# A nanobody against the endonuclease YokF

The starting design is a 121-residue nanobody that meets its target, the SPBc2 prophage-derived endonuclease YokF from Alphaproteobacteria, with all three CDR loops. Every structure here is computed, and every verdict on binding comes from a prediction about the interface, with nothing measured.

Target: MTSHIVVAVYLCAATCQPQQLRVWDGDSFLIGMKHGSERVRVLGLDTAEIDGKCSYEIQMAKKAKRRLAELANGQRIQILRNGKDKYGRTLARVLVNGNDVSQILINEGLARPWHGHREPWC

Starting nanobody: QVQLQESGGGLVQAGGSLRLSCAASGRTSGINSMGWYRQAPGKERELVATILSPGDTKYADSVRGRFTIARDNAKNTVYLQMNSLNPEDTAVYYCNAQALDVELEGLVDYWGQGTQVTVSS

Folding the sequences together gives this model.
Amino acid sequence: MTSHIVVAVYLCAATCQPQQLRVWDGDSFLIGMKHGSERVRVLGLDTAEIDGKCSYEIQMAKKAKRRLAELANGQRIQILRNGKDKYGRTLARVLVNGNDVSQILINEGLARPWHGHREPWC
Amino acid sequence: QVQLQESGGGLVQAGGSLRLSCAASGRTSGINSMGWYRQAPGKERELVATILSPGDTKYADSVRGRFTIARDNAKNTVYLQMNSLNPEDTAVYYCNAQALDVELEGLVDYWGQGTQVTVSS
Repeated sequence: MTSHIVVAVYLCAATCQPQQLRVWDGDSFLIGMKHGSERVRVLGLDTAEIDGKCSYEIQMAKKAKRRLAELANGQRIQILRNGKDKYGRTLARVLVNGNDVSQILINEGLARPWHGHREPWC
Repeated sequence: QVQLQESGGGLVQAGGSLRLSCAASGRTSGINSMGWYRQAPGKERELVATILSPGDTKYADSVRGRFTIARDNAKNTVYLQMNSLNPEDTAVYYCNAQALDVELEGLVDYWGQGTQVTVSS
């Protein structure tokens, strides 16, 4: 069964509003708890897949998911939206207290920079 | 995962003041909010005050203007300054923390053991 991690955040634009996120993996989450909630894909990174081809990829995906949840939980989050992909996900830069979450995950070795294509994890 | 240790309760005369402290230990990095609840004999536990991670506060109407909640993030400690106490404030005061538990994949509430506050006239 595929699961998500629920976190509580403060979504900030002109003002900050409390919200829950459902972290699906290391580069995506849903905003809110309802069906049809906005799906966000974090720009700038390539993360391992939860249903990856090898145990290493699966383990890295689990670590990245947990880390994204930990980074976001309890924090001020800015979502800088920049279009949608062909699956209807909002493409965005995501800032945690002003720091780009993709850079944090890359620096911690839990993601790779996005170079326009997916690199193998196995 | 999170342990809460309360202190500062006791006996005080009406009109007096007390400061409660609650120190969090364990996996404190995941705490979203901390706060105080109270329960008087024969009554249900009720919210007194809560402070959120960004610093926003909420108070029960019955204590607004008299009680102040504050947090020392470096010590993972929350304080409740209680002024202008009256006998209706007599209760056991419980510290609460809500925190992320990644193993349970969600938010969990943790509670302290409680500290007695008794306000005599």

Numbering runs sequentially along each chain, with no antibody scheme. In CDR1, G30 and N32 hydrogen-bond to the target's loop at N73 and G74. In CDR2, S53 bonds to the G74 backbone, while L52 and P54 rest against target Y10. CDR3 lays L100 across target V7, A69, E70 and N73, sets V102 against R66 and E70 on a helix, and pairs E103 with R66. Its E105 reaches target S3 and I5 and bonds backbone to backbone with V6.

Replacements are always in the nanobody. Each variant is built on and compared with the baseline, the best design so far.

## CDR2 beside Y10, CDR3 beside the helix

How is predicted binding affected by P54→Y/V102→D? Negatively, and by a wide margin. The proline lay against target Y10 and the valine against R66 and E70, but the variant cannot be placed reliably. Tyrosine may be too bulky, and aspartate may be repelled by E70, though the two effects cannot be separated.

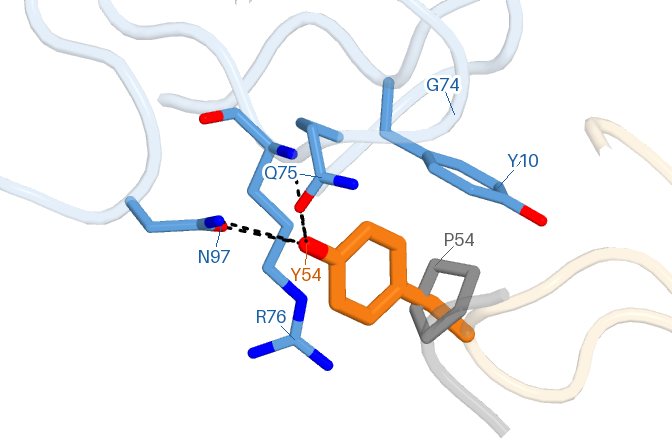
P54→Y near target Y10, G74 and R76, with the old side chain gray, the new one orange and target residues blue, as in all close-ups. Throughout, dashed lines are the polar contacts of just the one model drawn; the discussion ignores those that don't recur across predictions.

Could you say whether P54→G alone tends to improve or spoil modelled binding? It tends to spoil it badly. No dependable complex emerges. Glycine removes the ring that touched target Y10 and loosens the backbone, which this version of CDR2 apparently cannot afford.

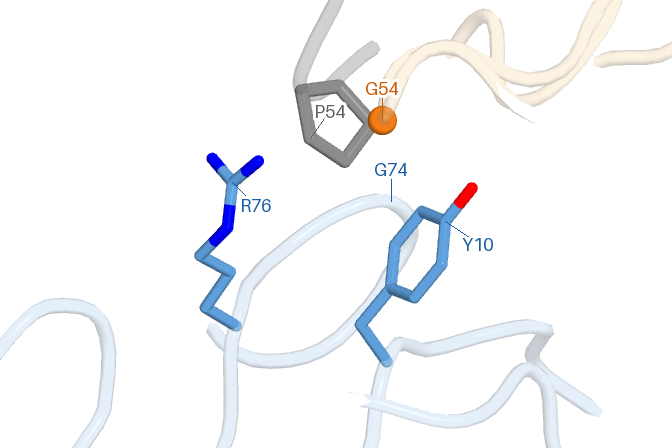
P54→G near target Y10, G74 and R76.

Does P54→S/E103→N leave predicted binding intact? No, it impairs it severely, and the nanobody's placement becomes uncertain. Serine gives up the proline ring beside target Y10, and neutral asparagine cannot keep the salt bridge to R66. Either loss could matter.

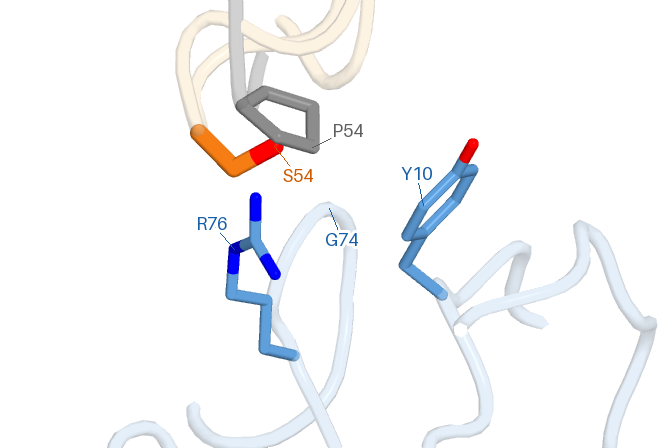
P54→S near target Y10, G74 and R76.

What does K58→N/V102→L do to predicted binding? It improves it, and both replacements enter the baseline. Position 58, in CDR2, has no lasting target contact before or after. L102 meets target R66 and E70 as valine did, perhaps covering the nonpolar stems of their side chains better. CDR2 also shifts: P54 leaves Y10, while the nanobody's D56 gains packing and a hydrogen bond with Y10 and a salt bridge with R76.

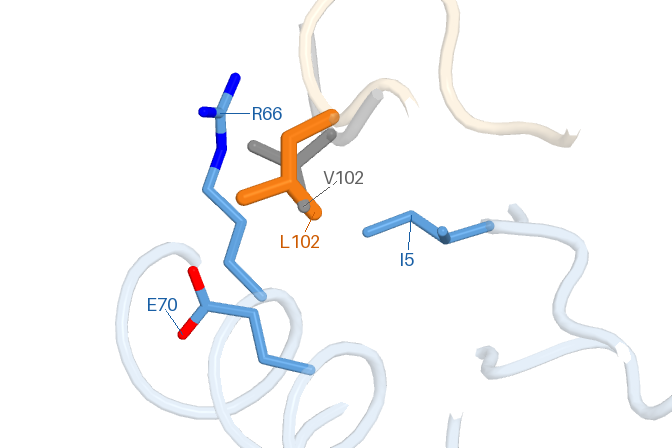
V102→L near target I5, R66 and E70.

## The N73–G74 loop and the V6–A8 strand

Is G30→N/L52→F/S53→A/P54→G expected to help or hurt binding? It is expected to help, and the whole set is carried forward. N30 keeps the backbone bond to target N73. Where leucine touched only Y10, F52 spreads over A8, V9, Y10 and G74. A53 stays against G74 without serine's hydrogen bond, and G54 trades proline's latest contact, with R76, for a backbone bond to G74. Elsewhere, the nanobody's N32 settles against N73 and D56 loses its hydrogen bond to Y10.

The same glycine did badly alone in the starting design, so its value seems to depend on its surroundings. No single replacement can take the credit here.

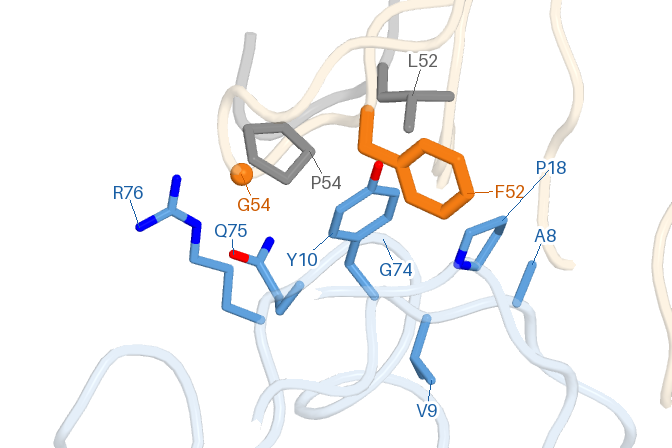
L52→F and P54→G near target A8, V9, Y10, G74 and R76.

Does modelled binding survive N32→E/E103→Q/E105→D/L107→Y? No, it falls sharply, with no trustworthy arrangement of the complex. In the baseline, N32 bonds to target N73, E103 and E105 form salt bridges with R66 and K65, and L107 in CDR3 lies along V6, V7 and A8. The variant adds a charge, removes another, shortens an acid and enlarges a nonpolar contact, and any of these could be responsible.

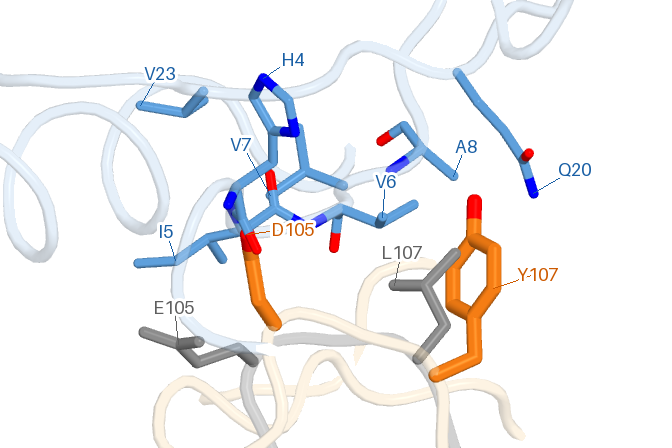
E105→D and L107→Y, laid onto the baseline's pose, near target I5, V6, V7 and A8.

How does predicted binding respond to N32→S/L100→N/G106→M/L107→Y? Very poorly, and the model again finds no convincing placement. Serine may be too short to reach target N73, and asparagine puts a polar group where L100 covered V7 and A69. Methionine and tyrosine add bulk where G106 grazed V6 and L107 followed the strand. The blame cannot be divided among them.

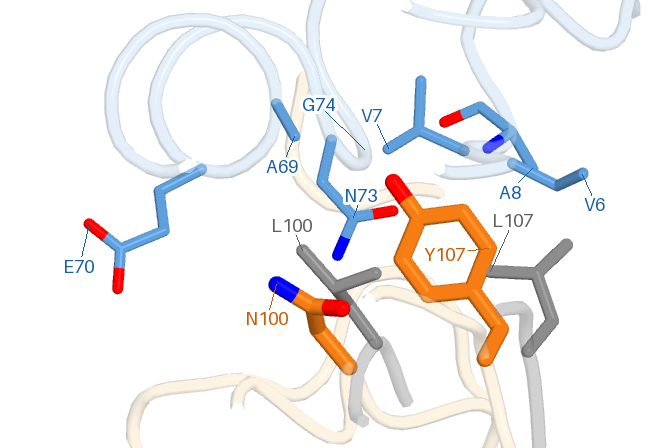
L107→Y and L100→N, laid onto the baseline's pose, near target V6, V7, A8, A69, E70 and N73.

## Target Y10, R76 and the helix face

Would you expect D56→V to strengthen or weaken binding? It is predicted to strengthen it, and V56 joins the baseline. Aspartate touched target Y10 and R76 and formed a salt bridge with the latter. Valine keeps the packing without the charge. A small nonpolar group probably suits the tyrosine ring and arginine stem well enough to outweigh an ion pair that competes with water.

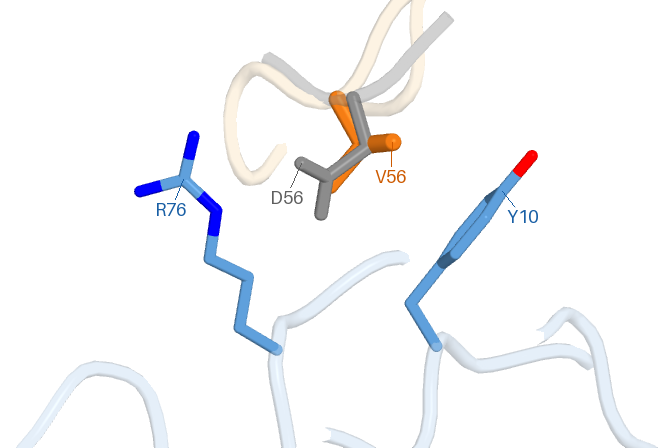
D56→V near target Y10 and R76.

Does going back with L102→V preserve predicted binding? No, it weakens it. Leucine touches both R66 and E70 on the target helix, whereas valine now reaches only R66. This isolates one half of the earlier paired change and suggests that leucine's extra length is useful.

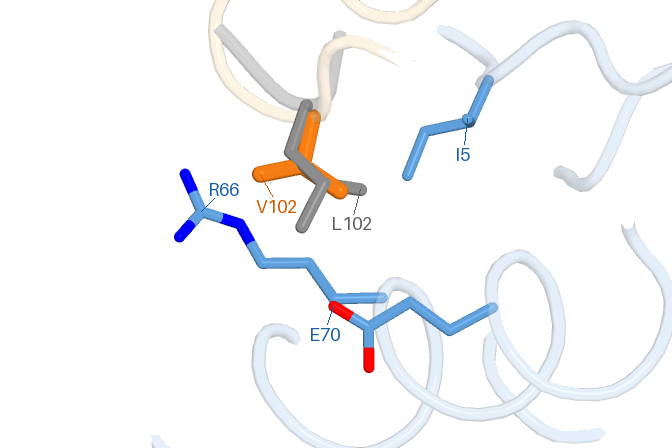
L102→V near target I5, R66 and E70.

What is the computed effect of G55→W/V56→W on binding? It is negative. W55 lies against target Y10 and R76, where glycine only brushed R76. W56 hydrogen-bonds to Y10 but gives up valine's contact with R76. Meanwhile, the nanobody's A53 loses its backbone bond and packing with G74, and N32 no longer rests against N73. The large rings seem to gain local contact by prying the nanobody off that target loop.

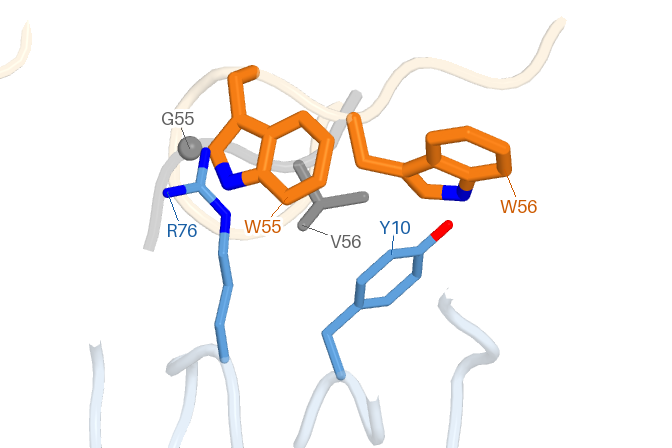
G55→W and V56→W near target Y10 and R76.

## CDR1 and CDR2 around N73 and Y10, CDR3 along the strand

Does N32→R tend to raise or lower predicted affinity? It lowers it drastically, leaving no reliable pose. Asparagine both bonded to target N73 and nestled against it, and a long, charged arginine probably cannot fit the same way. With no other replacement present, this shows how sensitive position 32 is.

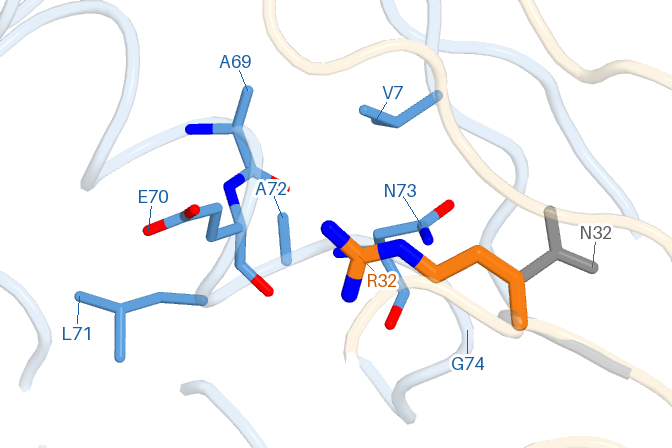
N32→R, laid onto the baseline's pose, near target V7, A69, E70, N73 and G74.

Is modelled binding intact after N30→S/F52→M/G54→R/E105→D? No, it is heavily impaired, and the complex is too uncertain to read contacts from. The variant alters the residues bonded to target N73 and G74, removes the aromatic ring beside Y10, and shortens the acid that reached S3 and K65. Which matters most is unknown.

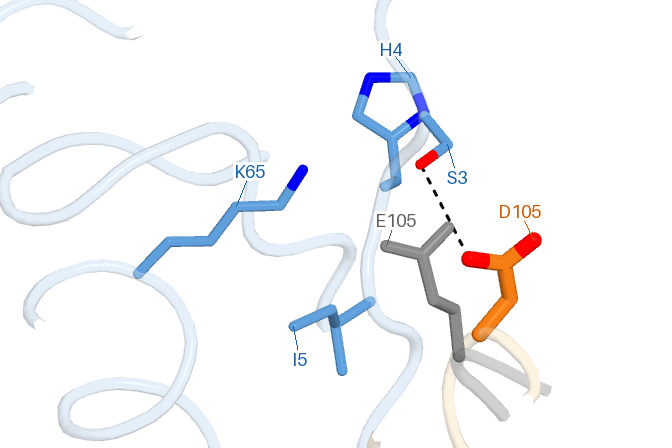
E105→D near target S3, H4, I5 and K65.

How does F52→R affect predicted binding? It does great harm. Phenylalanine covered target A8, V9, Y10 and G74, but arginine retains only Y10. The nanobody's A53 also loses its hold on G74, and N32 its packing with N73. A flexible, charged side chain appears to be a poor match for this largely nonpolar patch.

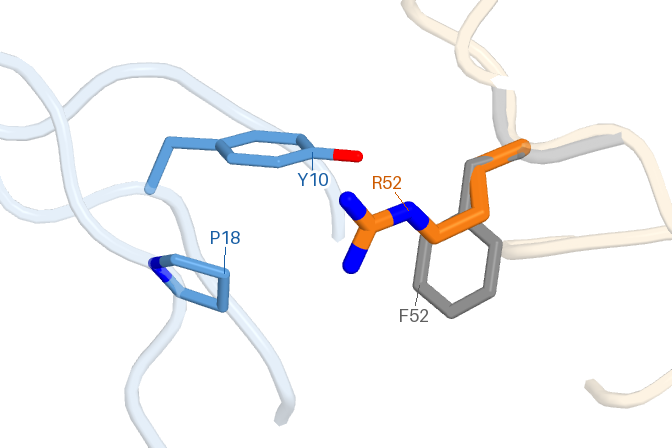
F52→R near target Y10 and P18, with the old binder laid onto the new pose.

Can you tell whether V56→P/L107→M improves or spoils computed binding? It spoils it badly. P56 still touches target Y10 and R76, but M107 only skims V6, V7, A8 and N73, where leucine sat firmly on the strand. The nanobody's N32 gains a bond to the A8 backbone, while A53 loses its packing with G74. Looser strand contact or a proline-constrained CDR2 could each explain the drop.

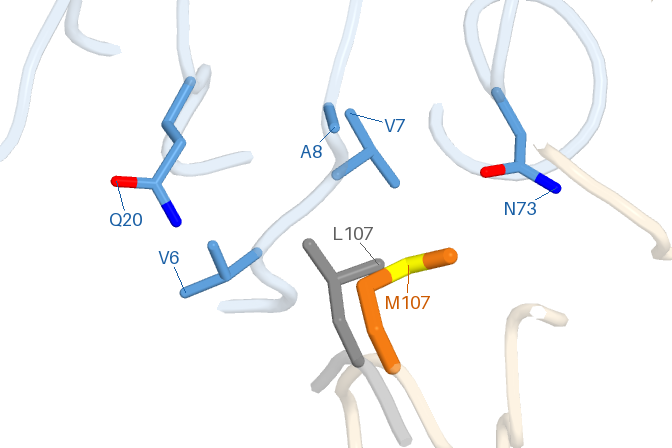
L107→M near target V6, V7, A8 and N73.

## The base of CDR3 and the turn of CDR2

Does A99→I leave predicted binding intact? Yes, and it improves it, so I99 is kept. Neither residue makes steady contact with the target, but the surroundings change. The nanobody's N30 gains packing and a hydrogen bond with target E70, and N32 bonds to the A8 backbone, while F52 leaves A8 and V9 and L107 leaves V6. Isoleucine may reshape the loops from within, though the contacts alone do not explain the net gain.

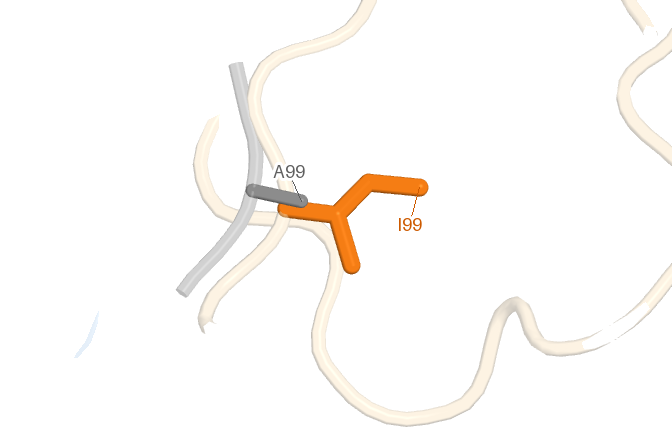
A99→I, with no target residue close enough to be drawn.

And how is predicted binding affected by G54→N? Very negatively. Asparagine keeps the backbone bond to target G74, but swaps glycine's backbone bond to R76 for packing against it. Nearby, the nanobody's F52 loses contact with G74, A53 its backbone bond to G74, and V56 its contact with R76. The remodelled turn seems to need glycine's small size or backbone freedom.

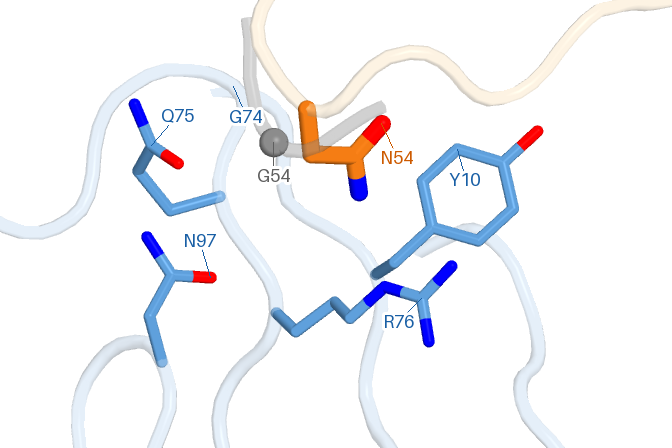
G54→N near target Y10, G74, Q75 and R76.

## What the target wants

The best design overall carries G30→N/L52→F/S53→A/P54→G/D56→V/K58→N/A99→I/V102→L. It is predicted to bind far better than the starting design, with a confidently modelled interface.

Final nanobody: QVQLQESGGGLVQAGGSLRLSCAASGRTSNINSMGWYRQAPGKERELVATIFAGGVTNYADSVRGRFTIARDNAKNTVYLQMNSLNPEDTAVYYCNAQILDLELEGLVDYWGQGTQVTVSS

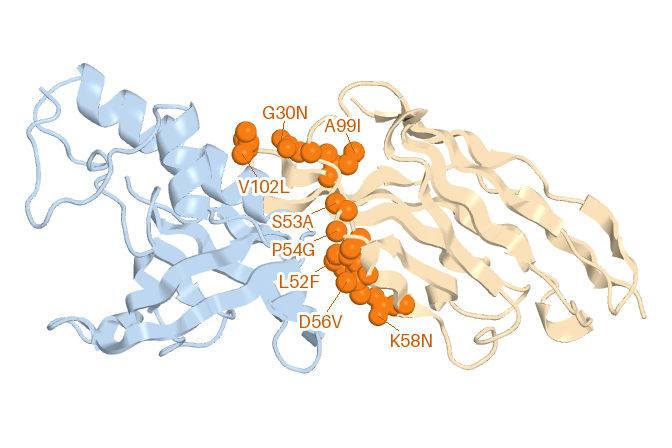
The final complex, with the target pale blue, the nanobody pale orange and the side chains that differ from the start as orange spheres.

The predictions favor a close fit to the target's N73–G74 loop. Asparagines at nanobody positions 30 and 32 bond to N73 and reach E70 and A8, respectively, while small A53 and G54 bond through their backbones to G74. Around target Y10, they favor aromatic F52 and compact, nonpolar V56, with N58 supplying a hydrogen bond in the final model.

In CDR3, they favor leucine at 102 against the target helix and isoleucine at 99, away from the target. They also support keeping leucines at 100 and 107 and glutamates at 103 and 105, which pair with target R66 and K65, although these positions were only changed alongside others.

The predictions argue against arginine at 32 or 52, paired tryptophans at 55 and 56, and changing position 54 without regard to its neighbors. Above all, they disfavor new contacts that come at the cost of the hold on target N73 and G74.